User: The target is the DNA-directed DNA polymerase of Candidatus Vidania fulgoroideae.

Target sequence: MRRFVVLDVETTGLSPIKGDRIIEIALVEINAGLITGKEYHVFVNPGVFISNAAYKIHGITNSFLLGKPCFGDISTSLISFIADAPLVAHNAAFDARFLFCEFQRLAIPFNYIFIDTLRIFQKLFPGRRNNLIALCKRYAISYFRQHSALHDARVLAMLFLKLLRLKHMASAKVA

Starting minibinder: MYTDEEIDEFMAELRQQVQEIQEELAEVAPSDDEEALEVMAELYQILQDQLDENTDKLFDMLF

Co-folded model of the target and the binder:
Amino acid sequence: MRRFVVLDVETTGLSPIKGDRIIEIALVEINAGLITGKEYHVFVNPGVFISNAAYKIHGITNSFLLGKPCFGDISTSLISFIADAPLVAHNAAFDARFLFCEFQRLAIPFNYIFIDTLRIFQKLFPGRRNNLIALCKRYAISYFRQHSALHDARVLAMLFLKLLRLKHMASAKVA
Amino acid sequence: MYTDEEIDEFMAELRQQVQEIQEELAEVAPSDDEEALEVMAELYQILQDQLDENTDKLFDMLF
């Protein structure tokens, strides 16, 4: 498999079934074992009010998002960028639930494959902290802008490449 | 060792599984109804379990 798309989203809250919506989407391409530099980055008008608690996490205001396209406006470009690539996300069920709900609201088929980097790191390093902050510290990756979808997706892309390198080393030793 | 064809076939099966979960979610009426929320929560748990299993298999098949 040659192409992966690393995904991160920011949201109005933690639960799409309770009405929370996506407000930022970032995609970073990995192809042929390289971060290619192709990226997709949008802010999305969620059509709902953003609480002060959500604002404190991501720093994004209701007024900023009011001028942004709604999810329906960007769905075609999002689908086009992903194409048939597996989506790579840290705690992927979170991102998957939000995307399912957005696509379902639009009656658009959603049949994407997810690779959960949190699960992979938890299996490789049990009993260790495996959140993005801890992994960036472990692998000496600069991590300056927590809860910026683009920064988080870029960081995760670098971690995913390191994870794949570790996998190859482990397989070579067993064989 | 997995061929490109075997990986593609497995990925097609995964896409179908994900689509089936979405089709089941589409049958749940959008509402604040407690039964609908419970069904949606069950389907999301099935999605989580599927993602975990598929992550393990797909990572081994690709690398």
């Amino acid at each position: 498999m040659r192409r992966f798309v690393v995904l991160d989203v920011e949201t109005t809250g933690l639960s799409p079934i309770k009405g929370d919506r996506i407000i930022e989407i970032a995609l970073v391409e990995i192809n042929a074992g390289l971060i290619t530099g192709k990226e997709y980055h949008v802010f999305v008008n969620p059509g709902v009010f953003i609480s002060n608690a959500a604002y404190k996490i991501h720093g994004i205001t209701n007024s900023f998002l009011l001028g942004k396209p709604c999810f329906g406006d960007i769905s075609t470009s999002l689908i086009s960028f992903i194409a048939d690539a597996p989506l790579v996300a840290h705690n992927a069920a979170f991102d998957a639930r939000f995307l399912f709900c957005e696509f379902q609201r639009l009656a658009i088929p959603f049949n994407y494959i997810f690779i959960d980097t949190l699960r992979i790191f938890q299996k490789l390093f049990p009993g260790r902290r495996n959140n993005l902050i801890a992994l960036c510290k472990r692998y000496a990756i600069s991590y300056f802008r927590q809860h910026s979808a683009l920064h988080d997706a870029r960081v995760l892309a670098m971690l995913f490449l390191k994870l794949l390198r570790l996998k190859h080393m482990a397989s070579a030793k067993v064989a | 060792m997995y061929t490109d064809e075997e990986i593609d076939e497995f990925m097609a099966e995964l896409r179908q599984q994900v689509q089936e979960i979405q089709e089941e979610l589409a049958e749940v009426a959008p509402s604040d109804d407690e039964e609908a929320l419970e069904v949606m929560a069950e389907l999301y748990q099935i999605l989580q379990d599927q993602l975990d299993e598929n992550t393990d298999k797909l990572f081994d098949m690709l690398f």

Reply: All structures and binding effects here are computed, not measured.

User: Does the binder with Gln48Trp and Phe59Lys hold on to the target more tightly?

Reply: Seemingly not; its predicted grip loosens, so the starting design remains the reference, our best so far. In the second helix, Gln48 rests on target Ala93, and Phe59 on target Ile120, Leu163 and Lys167. The variant has no reliable pose. Tryptophan may crowd its site, or lysine may suit the greasy patch poorly.

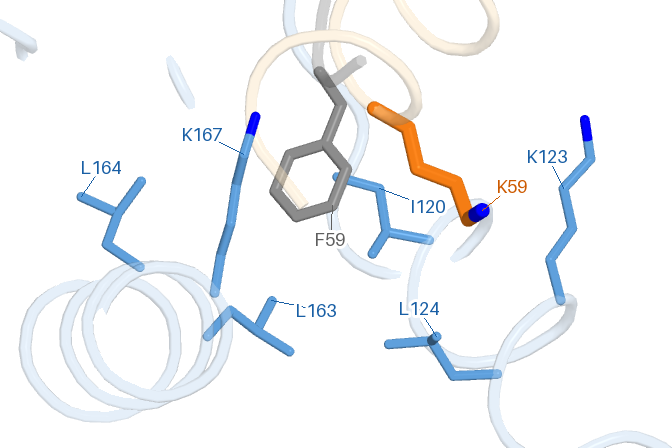
Phe59Lys near target Ile120, Leu163 and Lys167, with the old side chain gray, the new one orange and target residues blue. The close-ups each come from a single predicted structure, whose polar contacts are dashed; the text goes by what most predictions agree on, which may be fewer bonds.

User: What is the expected affinity change for Asp8Met with Gln19Ser?

Reply: A decrease, so neither is kept. In the first helix, position 8 makes no lasting contact either way, and position 19 only grazes target Phe110 and Asn111. Binder Arg15 stops packing against target Asn111, but these contacts explain little.

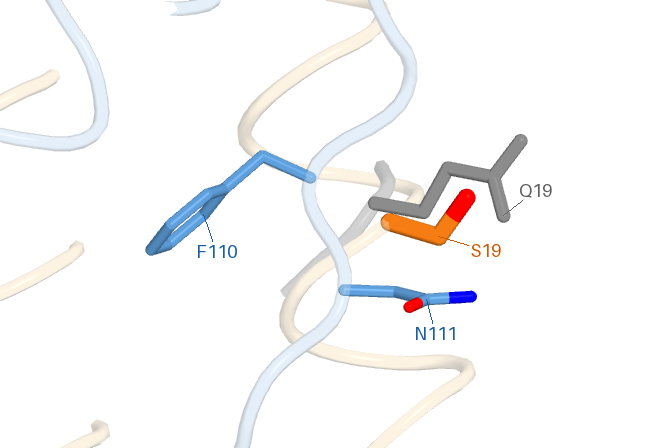
Gln19Ser beside target Phe110 and Asn111.

User: Is Met11Glu worth synthesizing if my goal is tighter binding?

Reply: No, it is predicted to bind worse. Met11, in the first helix, lies against target Pro86 and Ile113, and with glutamate the binder finds no dependable placement. A charge is probably costly on this nonpolar surface.

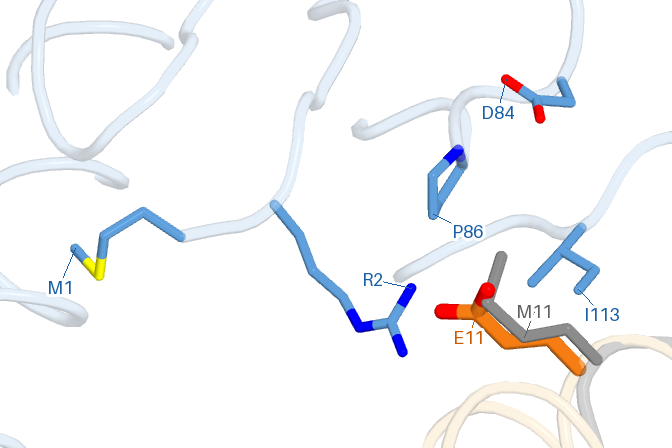
Met11Glu near target Pro86 and Ile113.

User: True or false: compared with the reference, Tyr44Trp, Asp52Gln and Thr55Asp together change binding very little.

Reply: False; predicted binding deteriorates sharply. Along the second helix, Tyr44 covers target Ile17, Arg97 and Cys101, Asp52 forms a salt bridge with target Arg119, and Thr55 hydrogen-bonds to the backbone of target Asp116. The variant's pose is uncertain. Losing the bridge and placing another acid beside Asp116 could both hurt, but no single mutation can be blamed.

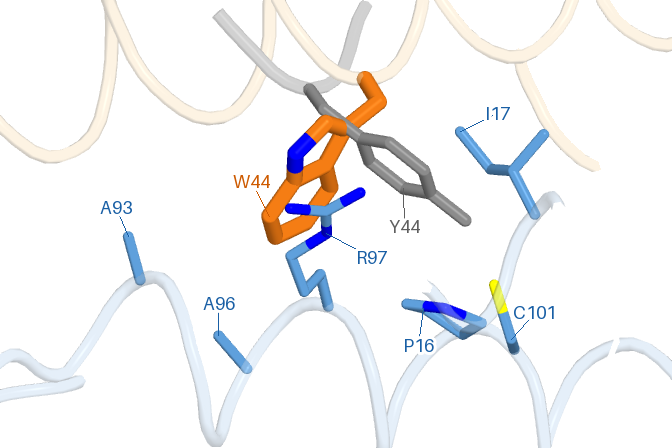
Tyr44Trp near target Ile17, Arg97 and Cys101.

User: Does Leu25Thr hold on more tightly?

Reply: Seemingly not; its modelled grip stays similar, and the reference stands. The smaller threonine keeps this first-helix contact with target Phe100 and adds target Gln104, while binder Asp56 stops packing on target Lys123. The changes may offset each other.

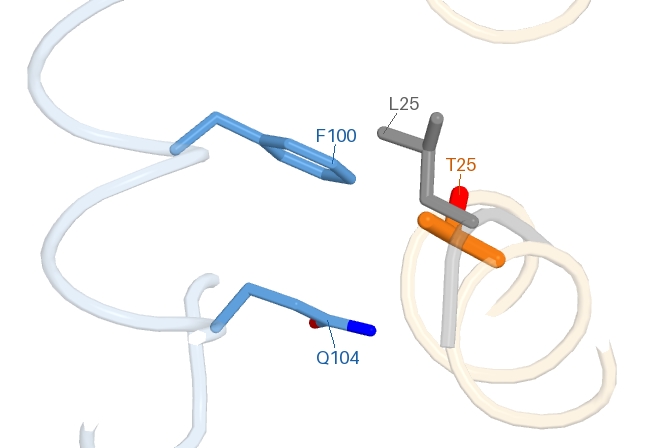
Leu25Thr beside target Phe100 and Gln104.

User: What affinity change is expected from Ala26Thr, Val39Lys and Tyr44Phe?

Reply: An increase, making this the new reference. Phe44 keeps tyrosine's contacts with target Ile17, Arg97 and Cys101 and adds Phe100, perhaps settling better without the hydroxyl. Position 26 still only brushes target Gln104, and position 39 has no stable partner. The credit belongs to the three together.

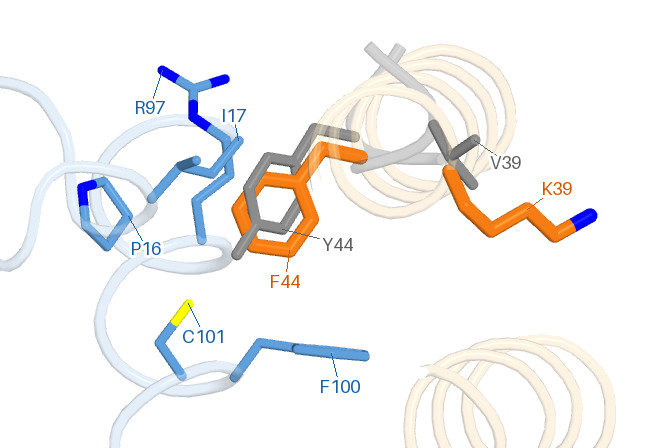
Tyr44Phe and Val39Lys, with target Ile17, Arg97, Phe100 and Cys101.

User: Is Phe63Gln worth synthesizing for tighter binding?

Reply: Yes, likely worth it on the predictions, and it is carried forward. The binder's terminal phenylalanine leans on target Leu163 and Lys167, whereas glutamine just skims target Lys167, His168 and Ser171. Binder Phe59 gains packing on Leu163 and a backbone hydrogen bond with Lys167, so removing one ring may let the other seat better.

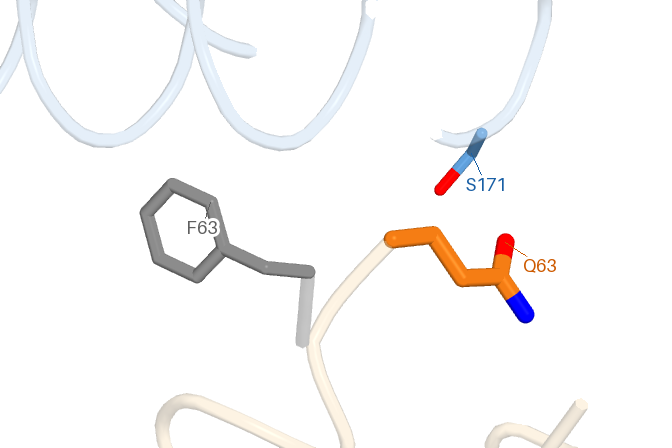
Phe63Gln near target Ser171, with the old binder laid onto the new pose.

User: True or false: Met11Val, Leu47Phe and Leu51Lys together change binding very little.

Reply: False; computed binding deteriorates, and all three are dropped. Val11 leaves target Pro86 and Ile113 for Met1. In the second helix, Phe47 trades target Phe100 for Ala96 and Phe114, while Lys51 loses Phe114 but forms a salt bridge with target Asp116. The lost nonpolar packing plausibly outweighs the gains.

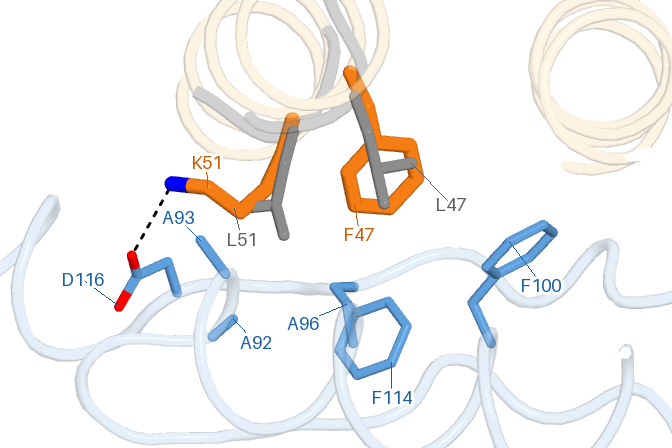
Leu51Lys and Leu47Phe among target Ala92, Ala93, Ala96, Phe100, Phe114 and Asp116.

User: Does Phe59Met grip the target more tightly?

Reply: Seemingly not; the predicted grip stays similar, so Phe59 remains. Methionine keeps target Ile120 and reaches Phe160, giving up Leu163 and Lys167. A flexible hydrophobic chain appears able to replace the ring.

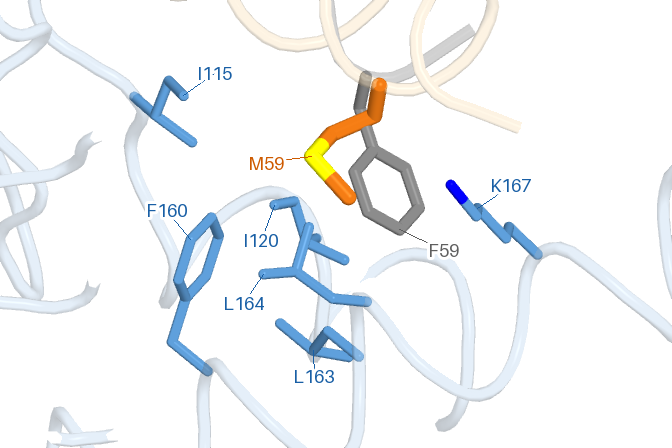
Phe59Met among target Ile120, Phe160, Leu163 and Lys167.

User: What is the expected affinity change for Leu37His?

Reply: None to speak of, so the reference is unchanged. In the second helix, histidine settles against target Ile17, which leucine hardly reaches, and binder Phe44 picks up target Pro16. These additions apparently count for little.

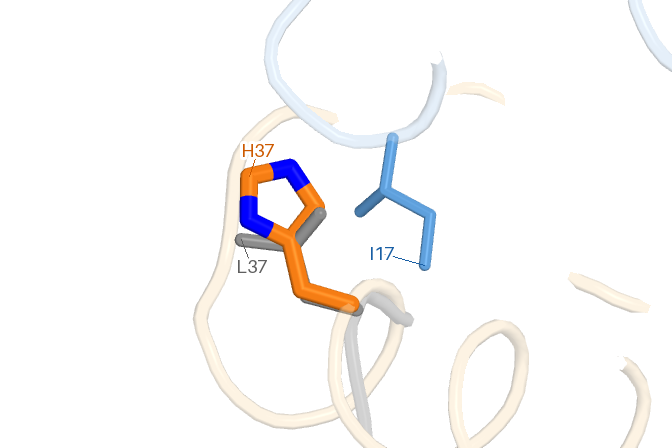
Leu37His beside target Ile17.

User: If I want tighter binding, is Phe59Glu worth making?

Reply: No, it is predicted to bind far worse. Glutamate still touches target Ile120 and forms salt bridges with target Lys123 and Lys167, but loses Leu163. Since methionine is tolerated, the likely problem is a charge where hydrophobic cover is needed.

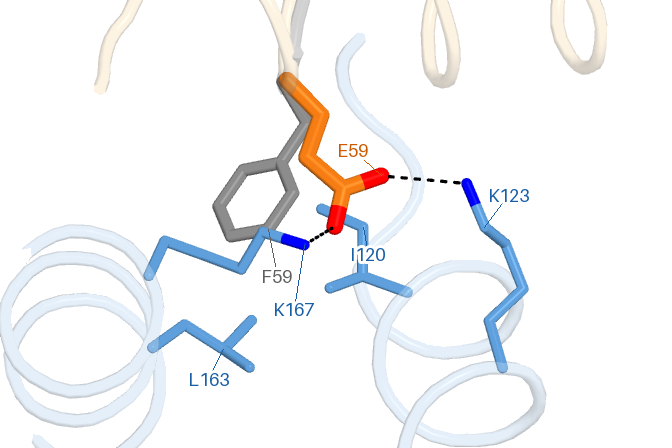
Phe59Glu among target Ile120, Lys123, Leu163 and Lys167.

User: True or false: Thr55Val changes binding very little.

Reply: False; modelled binding deteriorates, so Thr55 stays. Valine is similar in shape but lacks the hydroxyl. The hydrogen bond to the backbone of target Asp116 disappears, leaving only packing on target Ile120, and binder Asp56 loses its salt bridge to target Arg119. The hydroxyl probably anchors this stretch of helix.

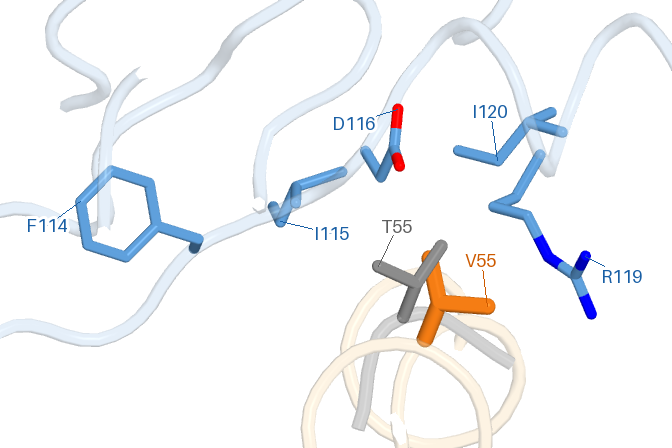
Thr55Val near target Asp116, Arg119 and Ile120.

User: Does Gln22Leu hold on more tightly?

Reply: Seemingly yes, by the prediction, and it becomes the reference. In the first helix, glutamine hydrogen-bonds to the backbone of target Ile108 and Phe110. Leucine gives up those bonds and target Pro109, and nestles against target Phe100, Phe110 and Asn111. Binder Thr26 and Ala29 now pack on target Gln104, though binder Asp52 loses its bridge to target Arg119. A nonpolar side chain may suit the two aromatic rings better.

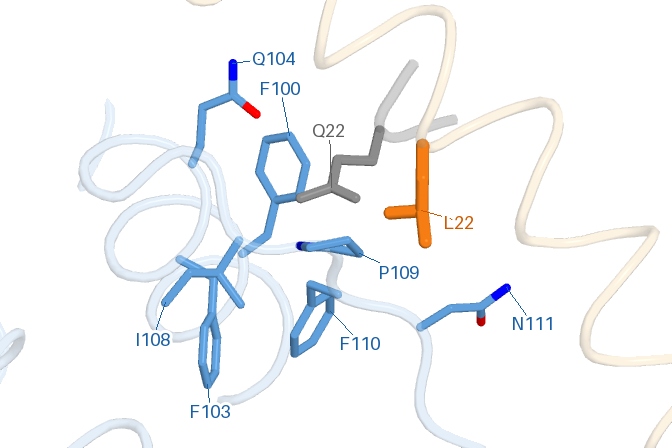
Gln22Leu among target Phe100, Ile108, Phe110 and Asn111.

User: What is the expected affinity change for Leu14Ile with Leu37His?

Reply: An increase, and both join the reference. Ile14, in the first helix, packs against target Ile113, and His37 against target Ile17, where each leucine makes only glancing contact. Leu37His alone is neutral on an earlier reference, which hints at the branched isoleucine, but Leu14Ile is not tested separately.

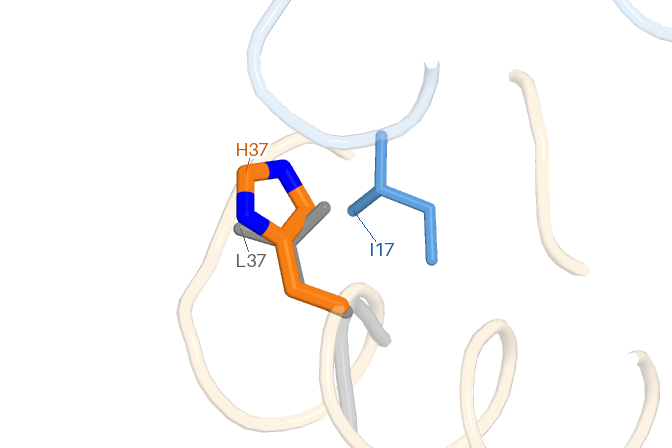
Leu37His next to target Ile17.

User: On this reference, is Phe59Met worth synthesizing?

Reply: Probably not; predicted binding looks unchanged. Methionine retains target Ile120 and Leu163 and exchanges Lys167 for Ile115 and Phe160, apparently an even trade within the hydrophobic patch.

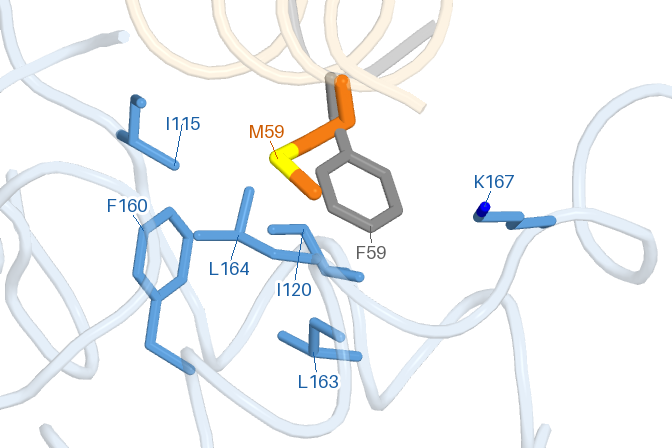
Phe59Met among target Ile115, Ile120, Phe160 and Leu163.

User: True or false: Ala41Glu changes binding very little.

Reply: True, as computed, so it is not adopted. This second-helix alanine scarcely reaches target Ile17; glutamate packs against it and forms a salt bridge with target Arg97. The pairing may only repay the cost of shedding water.

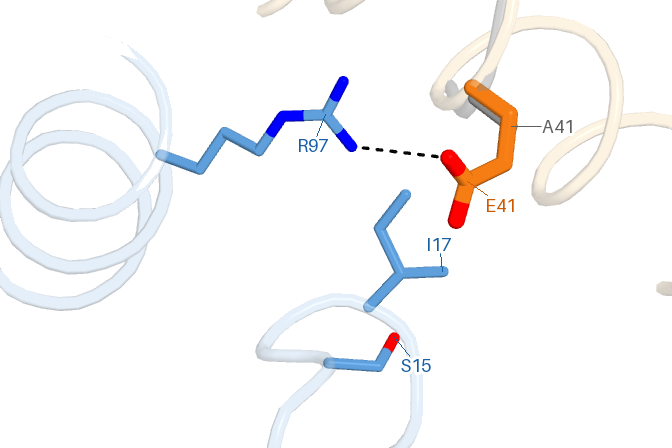
Ala41Glu near target Ile17 and Arg97.

User: Does Leu58Gly hold on more tightly?

Reply: Seemingly not; its predicted grip loosens greatly, so Leu58 stays. Leucine rests on target Ile115, while glycine has no side chain to offer and may also destabilize the second helix. Far away, binder Asp4 loses its bonds to target Arg2.

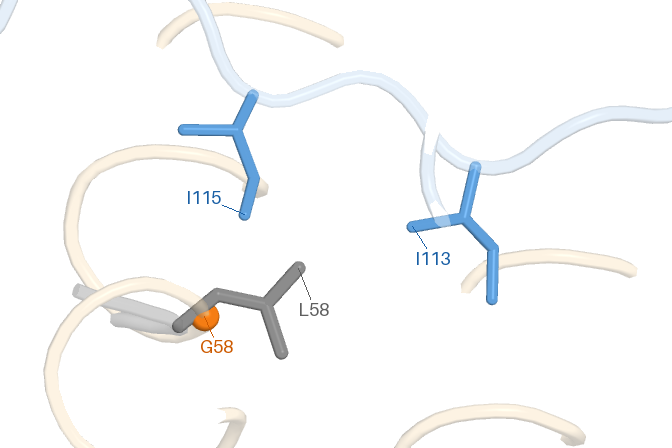
Leu58Gly near target Ile113 and Ile115.

User: What is the expected affinity change for Phe44Asp?

Reply: None to speak of, and Phe44 is retained. Aspartate abandons the ring's packing on target Ile17, Arg97, Phe100 and Cys101 but forms a salt bridge with Arg97. That may compensate, although the contacts don't fully explain why losing so much packing costs so little.

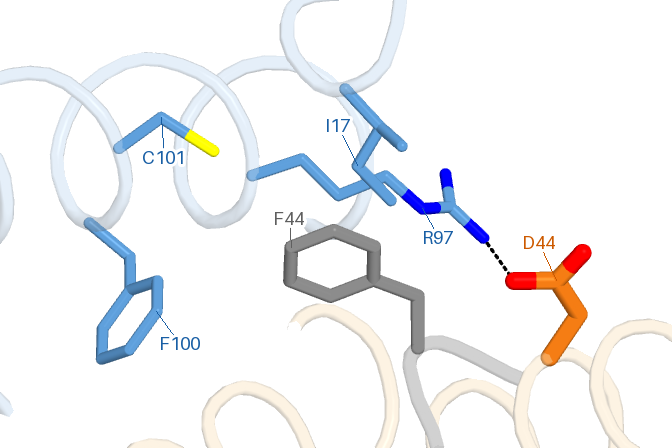
Phe44Asp near target Ile17, Arg97, Phe100 and Cys101.

User: Is Leu51Ile with Phe59Met worth synthesizing for tighter binding?

Reply: Probably not; modelled binding looks unchanged, and the reference stands. Ile51 touches target Ala93 and Phe114 just as leucine does, while Met59 keeps target Ile120 and Leu163 and swaps Lys167 for Phe160. Both mutations preserve hydrophobic character, which seems sufficient here.

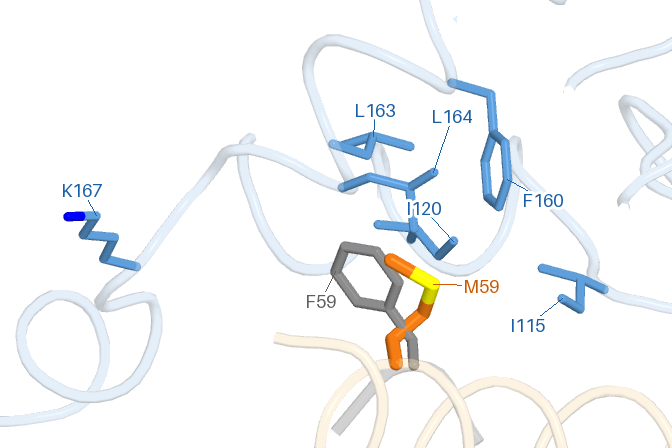
Phe59Met beside target Ile120, Phe160 and Leu163.

User: Which design is best overall?

Reply: The one carrying Leu14Ile, Gln22Leu, Ala26Thr, Leu37His, Val39Lys, Tyr44Phe and Phe63Gln. It is predicted to bind far better than the start, with a confidently modelled interface.

Its sequence: MYTDEEIDEFMAEIRQQVQEILEELTEVAPSDDEEAHEKMAELFQILQDQLDENTDKLFDMLQ

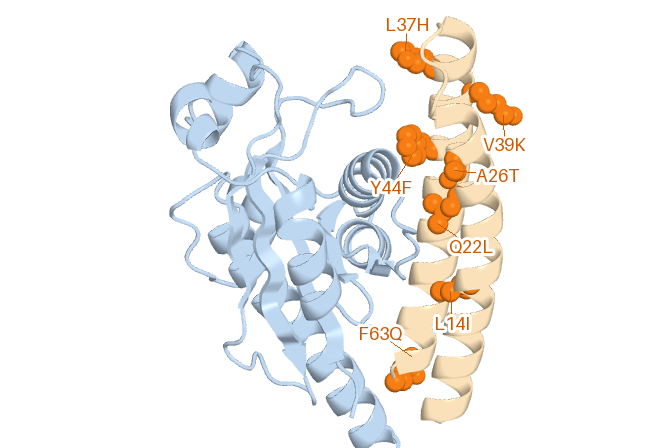
The whole final complex, with the target pale blue, the binder pale orange and side chains that differ from the start as orange spheres.

User: What does this target want from a binder?

Reply: The predictions favor hydrophobic side chains along both helices. In the first, Met11 and Ile14 cover target Ile113, and Leu22 meets target Phe100 and Phe110. In the second, leucine or isoleucine at 51 sits on target Phe114, Leu58 on target Ile115, and phenylalanine or methionine at 59 on target Ile120 and Leu163.

Among polar residues, they favor Thr55 for its hydrogen bond to the backbone of target Asp116, and glutamine over phenylalanine at 63. The best design also pairs binder Asp4 and Asp8 with target Arg2, and binder Asp56 with target Arg119 and Lys123. Positions 25, 37, 41 and 44 look more forgiving.

They argue against glutamate at 11 or 59, valine at 55 and glycine at 58. None of the salt bridges made by a newly introduced side chain comes with better predicted binding, so preserving hydrophobic packing looks the safer course.